# Reading a nanobody interface with a nitroreductase domain-containing protein

The starting design is a nanobody of 116 residues, set against a nitroreductase domain-containing protein from Nitrososphaerota.

Target sequence: MTSVTNVIRTKLDIRNFSPKEVPWEDKISILDAGRMAGSGMNSQHWRFILLDKREDLQKLADLSITGKWVGGASFAVVVLTDSRYAWHLLDAGRAITNMMLEAWSRGIVSCICTGYNEEALRNWLKIPPNLAIAGFVGFGYPVKRIIGRKNRLPLEQIAYYGRFGEPLRK

Starting nanobody: QVQLVESGGGLVRTGGSLRLSCAASGSISFIARFKWYRQAPGLQREWIATIFFAGNTEYASSVEGRFTGSRENEETVYLYLNNLEPEDTAVYYCEVFDGITGETYWGQGTQVTVSS

Computed backbone of the complex, before any changes:
Amino acid sequence: MTSVTNVIRTKLDIRNFSPKEVPWEDKISILDAGRMAGSGMNSQHWRFILLDKREDLQKLADLSITGKWVGGASFAVVVLTDSRYAWHLLDAGRAITNMMLEAWSRGIVSCICTGYNEEALRNWLKIPPNLAIAGFVGFGYPVKRIIGRKNRLPLEQIAYYGRFGEPLRK
Amino acid sequence: QVQLVESGGGLVRTGGSLRLSCAASGSISFIARFKWYRQAPGLQREWIATIFFAGNTEYASSVEGRFTGSRENEETVYLYLNNLEPEDTAVYYCEVFDGITGETYWGQGTQVTVSS
């Protein structure tokens, strides 16, 4: 069994966290996984803000529309990108996925949020006007043993050979 | 209750190999990772390896390349000690962290003695 394949196949988005703090070393390793992502032209334009104080997580939750659950996380990472690059959100997705899979491999669950009061978040976190907020990810240990299956469309409904709509062949 | 049992220690000559095991039993809800530590006489306990939930591993620089951790199943890990040297003589401890309860558990240790 390859650890990479197993992590990819088993990762679930989880929004309920135990109160136990994730160790600093694991937070750093997760950020480093994001740093190791590829980017267009190797531009490495993303920037990460780590939030792990209770009052900061509460404020992030308060400024969220669909991310109230982050108030229960051990830490969160706000992901910034340079929107002058056409591919800036593609690069964000690469870094975020790396961080979430690295966390999962360490027994740390996570979920992404893109629904928040952007202006308030910018003002609070001192985000410079040249950077876009791609989203944030909340991380923590799970409240219960994770048993579940991904619900995904069959591969043949989403992947084609040669031209759109053509079935995959050998 | 939760029990951690290390085994596989013993006496071995320089250059030899051993396989240590750590088996967890009882009411552990979720083992987020196993850690291996060692403590030589008169020295502080030293972290040497972590085996994470997915079986991925990290090592202290002092043992990297010589020691290999692996996961047998959710409750059992191994530490393979290769090319042993006298300075590897220590009691080897397993530590587990239950990510749901926040509890940390230690085994009682297994002695490794490397003779010249």

Residues are numbered sequentially along each chain, without an antibody numbering scheme. All structures and binding changes here come from computation on modelled interfaces, not from measurement.

The nanobody sits across the end of a target helix and the loops beside it. In CDR1, F30 lies against target G107 and P142, and A32 against target Y141. CDR2 holds the helix end: F53 and A54 form backbone hydrogen bonds with target S105, which N56 also hydrogen-bonds, while F52 rests on target R106 and E58 forms a salt bridge with it. In CDR3, F97 contacts target K20 and Y141, and I100 covers target P142, V143 and K144. Framework residue E74 pairs with target R145.

Each variant is built from, and compared with, the best design so far, called the parent.

## 1. A54M

A54M is predicted to leave binding about the same. In CDR2, the parent's alanine touches target S105 and bonds to its backbone. The longer, flexible methionine keeps these interactions, reaches target T2, N6, V7 and W104, and shows a backbone hydrogen bond to T2. There is evidently room for it, but the contacts do not explain why the wider reach earns nothing. The starting design remains the parent.

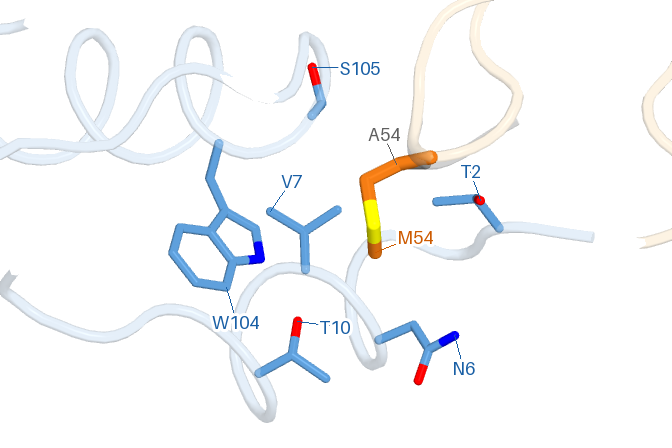
A54M, with the old side chain in gray, the new one in orange, and target residues T2, N6, V7, T10, W104 and S105 in blue. Each close-up shows one of several predicted models, with close polar atoms joined by dashes; the text goes by what most predictions agree on, which may be fewer bonds.

## 2. F53Y+I100W

F53Y+I100W is expected to help. In CDR2, tyrosine adds a hydroxyl to the ring and keeps phenylalanine's contacts, the backbone bond with target S105 and the packing against target G107. In CDR3, isoleucine covered target P142 through K144, whereas tryptophan rests on K144 alone. A broad indole ring can lie well along the hydrocarbon part of a lysine.

Binder F30 also picks up target I146, and binder A32 picks up target G107, so CDR1 may be seated more snugly. This variant alone cannot divide the credit between its mutations. Both are carried into the new parent.

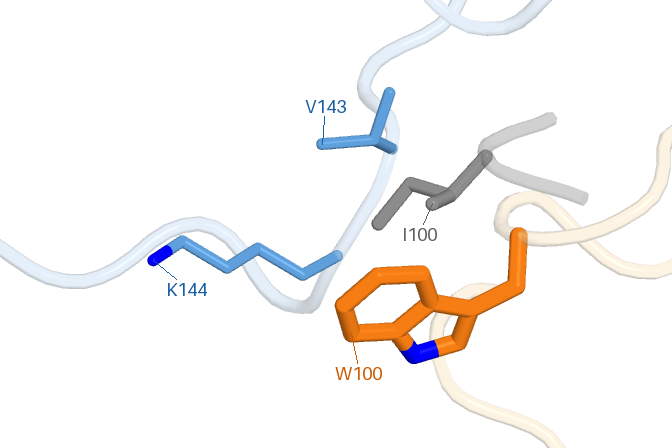
I100W beside target V143 and K144, with the old binder laid onto the new pose.

## 3. F30M+Y53L

For F30M+Y53L, the predicted effect is strongly negative. In the parent, binder F30 spreads across target G107, P142, R145 and I146, and binder Y53 also lies against G107. Glycine has no side chain, so it exposes a stretch of backbone that flat rings can cover closely.

Methionine and leucine remain hydrophobic but lack that flat face. The variant has no reliable placement on the target, so its new contacts cannot be read. Either mutation could be responsible, and neither is kept.

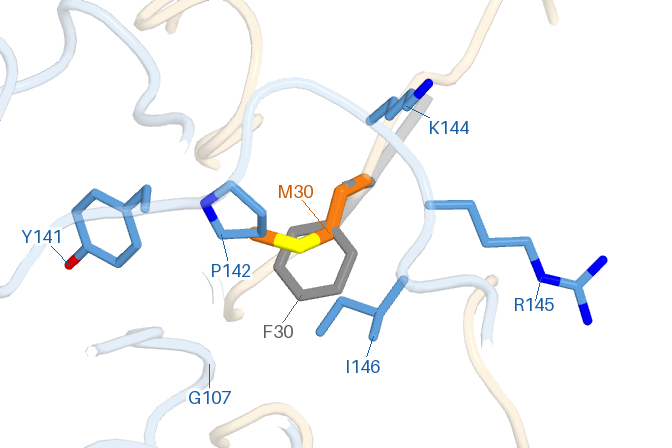
F30M near target G107, P142, R145 and I146, with the variant laid onto the parent's pose.

## 4. A32D

A32D brings a large predicted loss. The parent's small CDR1 methyl group fits against target G107 and Y141, whereas the aspartate variant finds no dependable binding position. A carboxylate here would probably have to shed water without gaining a charged partner, a costly exchange. The parent keeps A32.

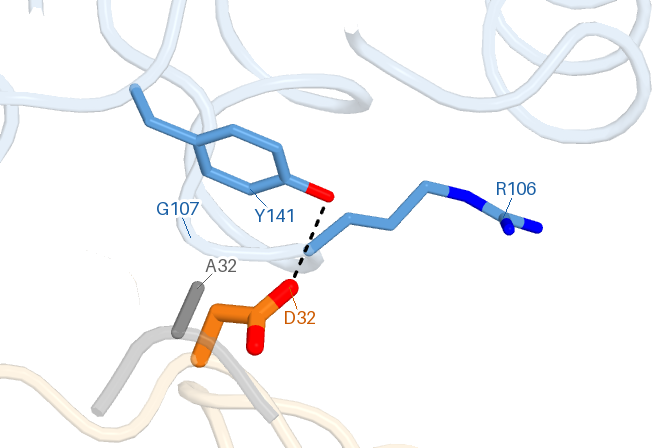
A32D beside target R106, G107 and Y141.

## 5. F52G

F52G is predicted to weaken binding sharply. The CDR2 phenylalanine lies against target R106, and aromatic rings suit both the long stem and the flat, charged tip of arginine. Glycine removes that surface entirely and may also loosen the loop's backbone. The modelled complex becomes uncertain, and F52 stays.

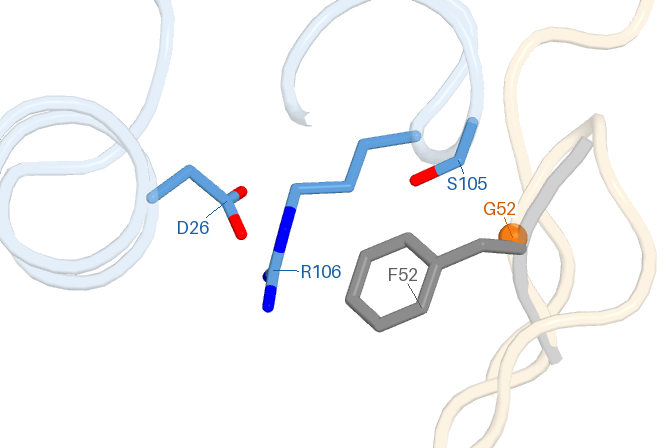
F52G near target D26, S105 and R106, with the variant laid onto the parent's pose.

## 6. F52L+G99F

F52L+G99F is expected to hurt considerably. Leucine replaces the ring resting on target R106 with a smaller, branched group. In CDR3, the parent's G99 makes a backbone hydrogen bond to target S18, and phenylalanine adds a rigid ring where there was no side chain.

No trustworthy arrangement emerges for the pair. Losing the ring at binder position 52 could suffice, in line with F52G, but crowding at position 99 is also possible. The parent is unchanged.

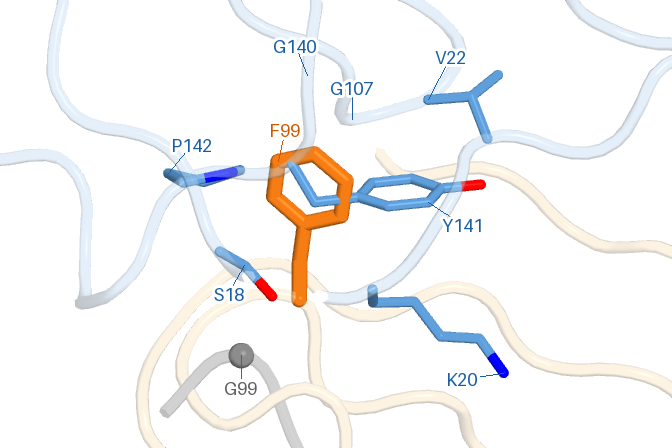
G99F near target S18, K20, Y141 and P142, with the variant laid onto the parent's pose.

## 7. Y53F

The predicted effect of Y53F is a large loss. The parent's tyrosine lies against target G107 and shares a backbone bond with target S105. With only its hydroxyl removed, the nanobody no longer docks convincingly.

This reversal leaves I100W as the sole change from the start, showing that the predicted gain in variant 2 depends on the tyrosine. The contacts do not say why: the hydroxyl has no identified partner, and phenylalanine made the same contacts in the starting design. Y53 is retained.

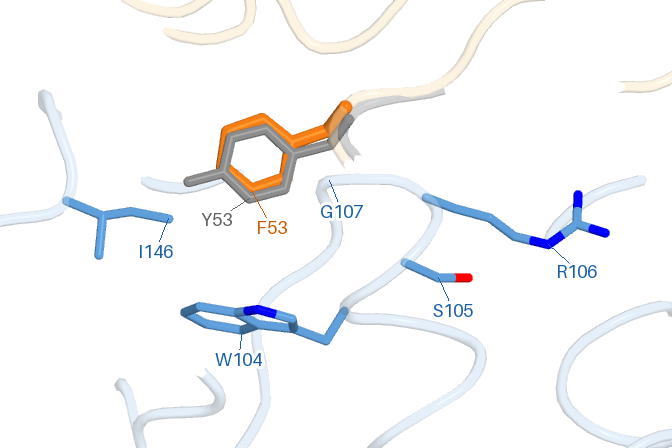
Y53F beside target W104, S105, R106, G107 and I146.

## 8. G102F

G102F is predicted to weaken binding greatly. This CDR3 glycine only grazes target K20, so it might look like spare room for a larger residue, yet the phenylalanine variant has no well-defined pose. Glycine permits backbone angles that other residues resist, and the loop may need that freedom. The ring could also crowd its neighbours. G102 stays in place.

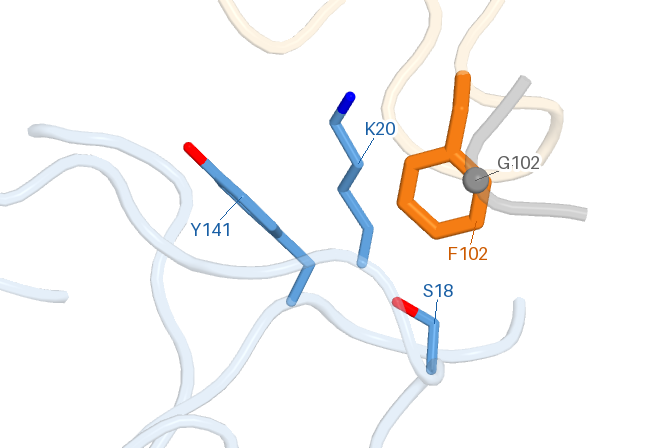
G102F near target S18, K20 and Y141.

## 9. F30E

With F30E, the predicted effect is markedly negative. Glutamate might seem a good partner for target R145, but the parent's CDR1 ring also covers target G107, P142 and I146, a mostly nonpolar patch. The variant cannot be placed with any certainty. A possible salt bridge apparently cannot make up for the lost packing, and the parent keeps F30.

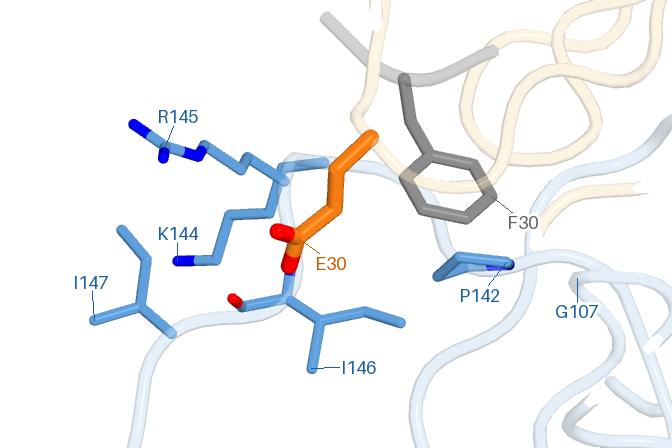
F30E near target G107, P142, K144, R145 and I146, with the variant laid onto the parent's pose.

## 10. F97Y

F97Y is expected to hurt badly. The CDR3 phenylalanine sits against target K20 and Y141. Tyrosine preserves the ring but adds a polar tip, and the predicted interface becomes unreliable. The hydroxyl may lack either room or a hydrogen-bond partner. The same chemical change that is favored at binder position 53 is disfavored here, so F97 remains.

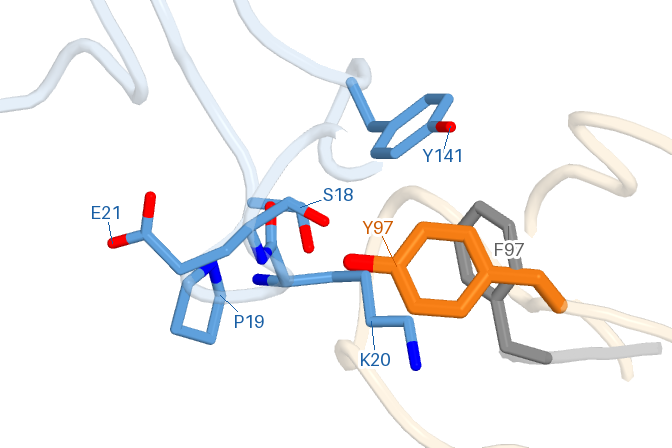
F97Y near target S18, K20, E21 and Y141, with the variant laid onto the parent's pose.

## 11. G99R+G102D

G99R+G102D gives a substantial predicted loss. In the parent, binder G99 bonds through its backbone to target S18, and binder G102 lightly brushes target K20. Both become charged and less free to bend, and no credible pose results.

Arginine could be repelled by target K20, while aspartate could disturb the loop as phenylalanine may have done at position 102. The two effects cannot be separated, and both mutations are dropped.

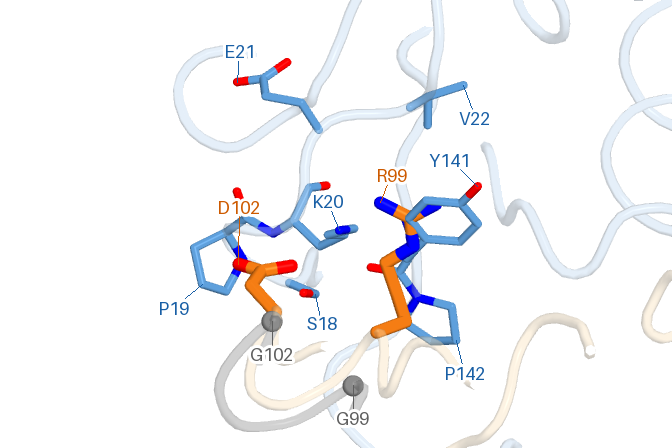
G99R+G102D near target S18, K20, E21 and Y141, with the variant laid onto the parent's pose.

## 12. A54M

A54M, now made in the parent carrying Y53 and W100, is predicted to strengthen binding. The alanine already has backbone hydrogen bonds with target T2 and S105. Methionine preserves them and extends its packing from S105 to target T2, N6, V7 and W104, plausibly burying more nonpolar surface.

There are apparent costs: binder Y53 loses its backbone bond with target S105, and like charges draw close, binder R33 to target K20 and binder E58 to target D26. The methionine's contacts match those in variant 1, so they do not explain the different outcome. Its value seems to depend on the rest of the design. M54 joins the parent.

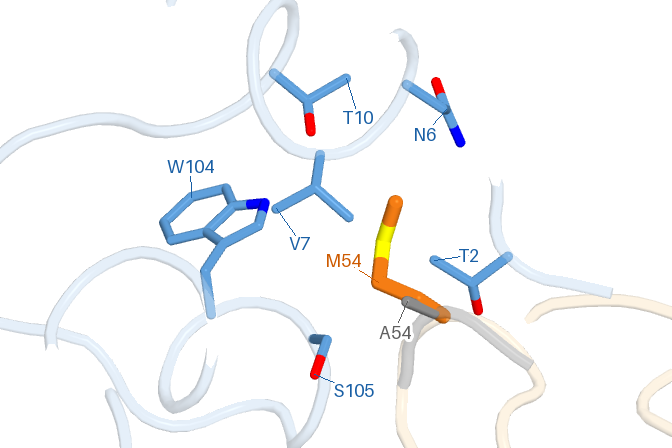
A54M among target T2, N6, V7, T10, W104 and S105.

## 13. G99I

G99I yields a predicted gain. Isoleucine keeps glycine's backbone hydrogen bond to target S18, packs against target S18 and Y141, and adds a backbone bond with target K20. Its branched, nonpolar side chain may both fill a gap and steady CDR3. Position 99 can therefore accept a side chain, which the earlier paired mutations could not establish.

The surrounding contacts shift as well. Binder Y53 recovers its bond with target S105 and reaches target I146, and binder W100 meets target S18. Binder F30 leaves target K144 and R145, and binder A32 leaves target G107. I99 is carried forward.

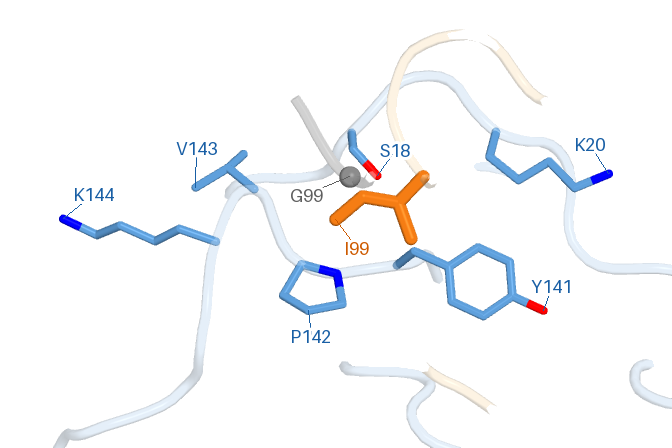
G99I beside target S18, K20, Y141 and P142.

## 14. Y53R

Y53R is predicted to weaken binding severely. The parent's CDR2 tyrosine now lies against target G107 and I146 while bonding to the backbone of target S105. Arginine trades this ring for a flexible, positive side chain near target R106, and no stable placement is found. Lost packing and charge repulsion are both plausible causes, although Y53F shows that a neutral ring alone need not be enough. The parent keeps Y53.

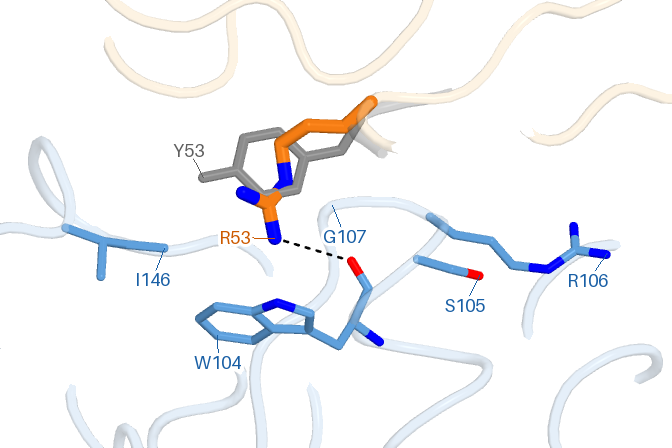
Y53R beside target W104, S105, R106, G107 and I146.

## 15. F97L

For F97L, the predicted effect is a steep loss. Phenylalanine contacts both target K20 and Y141, while leucine keeps K20 but no longer reaches Y141. Together with F97Y, this suggests that the CDR3 position needs the reach of a ring without a polar tip. F97 is retained.

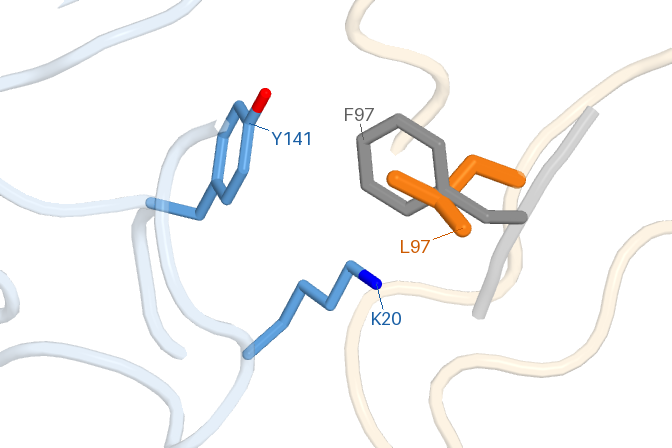
F97L beside target K20 and Y141.

## What this target wants from a binder

The best design is variant 13, which carries F53Y+A54M+G99I+I100W and shows a large predicted gain over the start, with a confidently modelled interface.

Final nanobody: QVQLVESGGGLVRTGGSLRLSCAASGSISFIARFKWYRQAPGLQREWIATIFYMGNTEYASSVEGRFTGSRENEETVYLYLNNLEPEDTAVYYCEVFDIWTGETYWGQGTQVTVSS

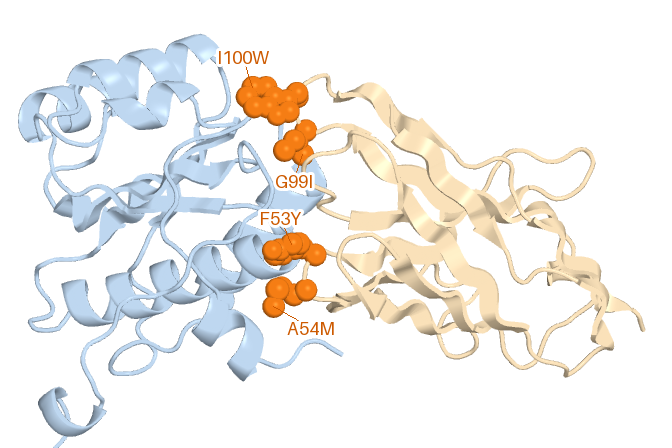
The whole final complex, with the target in pale blue, the binder in pale orange, and side chains that differ from the start as orange spheres.

The predictions favor aromatic side chains over the target's helix end and neighbouring loops. Binder F30 and Y53 cover target G107 and I146, binder F52 rests on target R106, and binder F97 spans target K20 and Y141. The exact ring matters, with tyrosine preferred at position 53 and phenylalanine at 97. Binder W100 ends up against target S18, P19 and V143, hydrogen-bonding to the V143 backbone, though its benefit is never isolated.

Nonpolar side chains are also favored at binder position 54, where methionine reaches target N6, V7 and W104 and is expected to help once Y53 and W100 are present, and at 99, where isoleucine meets target S18 and Y141. Backbone hydrogen bonds with target T2, S18, K20, S105 and R145 accompany this packing. Salt bridges join binder E58 to target R106 and binder E74 and E75 to target R145, but no variant tests them.

The predictions favor keeping alanine at binder position 32 and glycine at 102. They argue against introducing charge at positions 30, 32 or 53, adding bulk at 102, or giving up the rings at 30, 52, 53 and 97, even where a nearby target charge or apparent free space makes the change look attractive.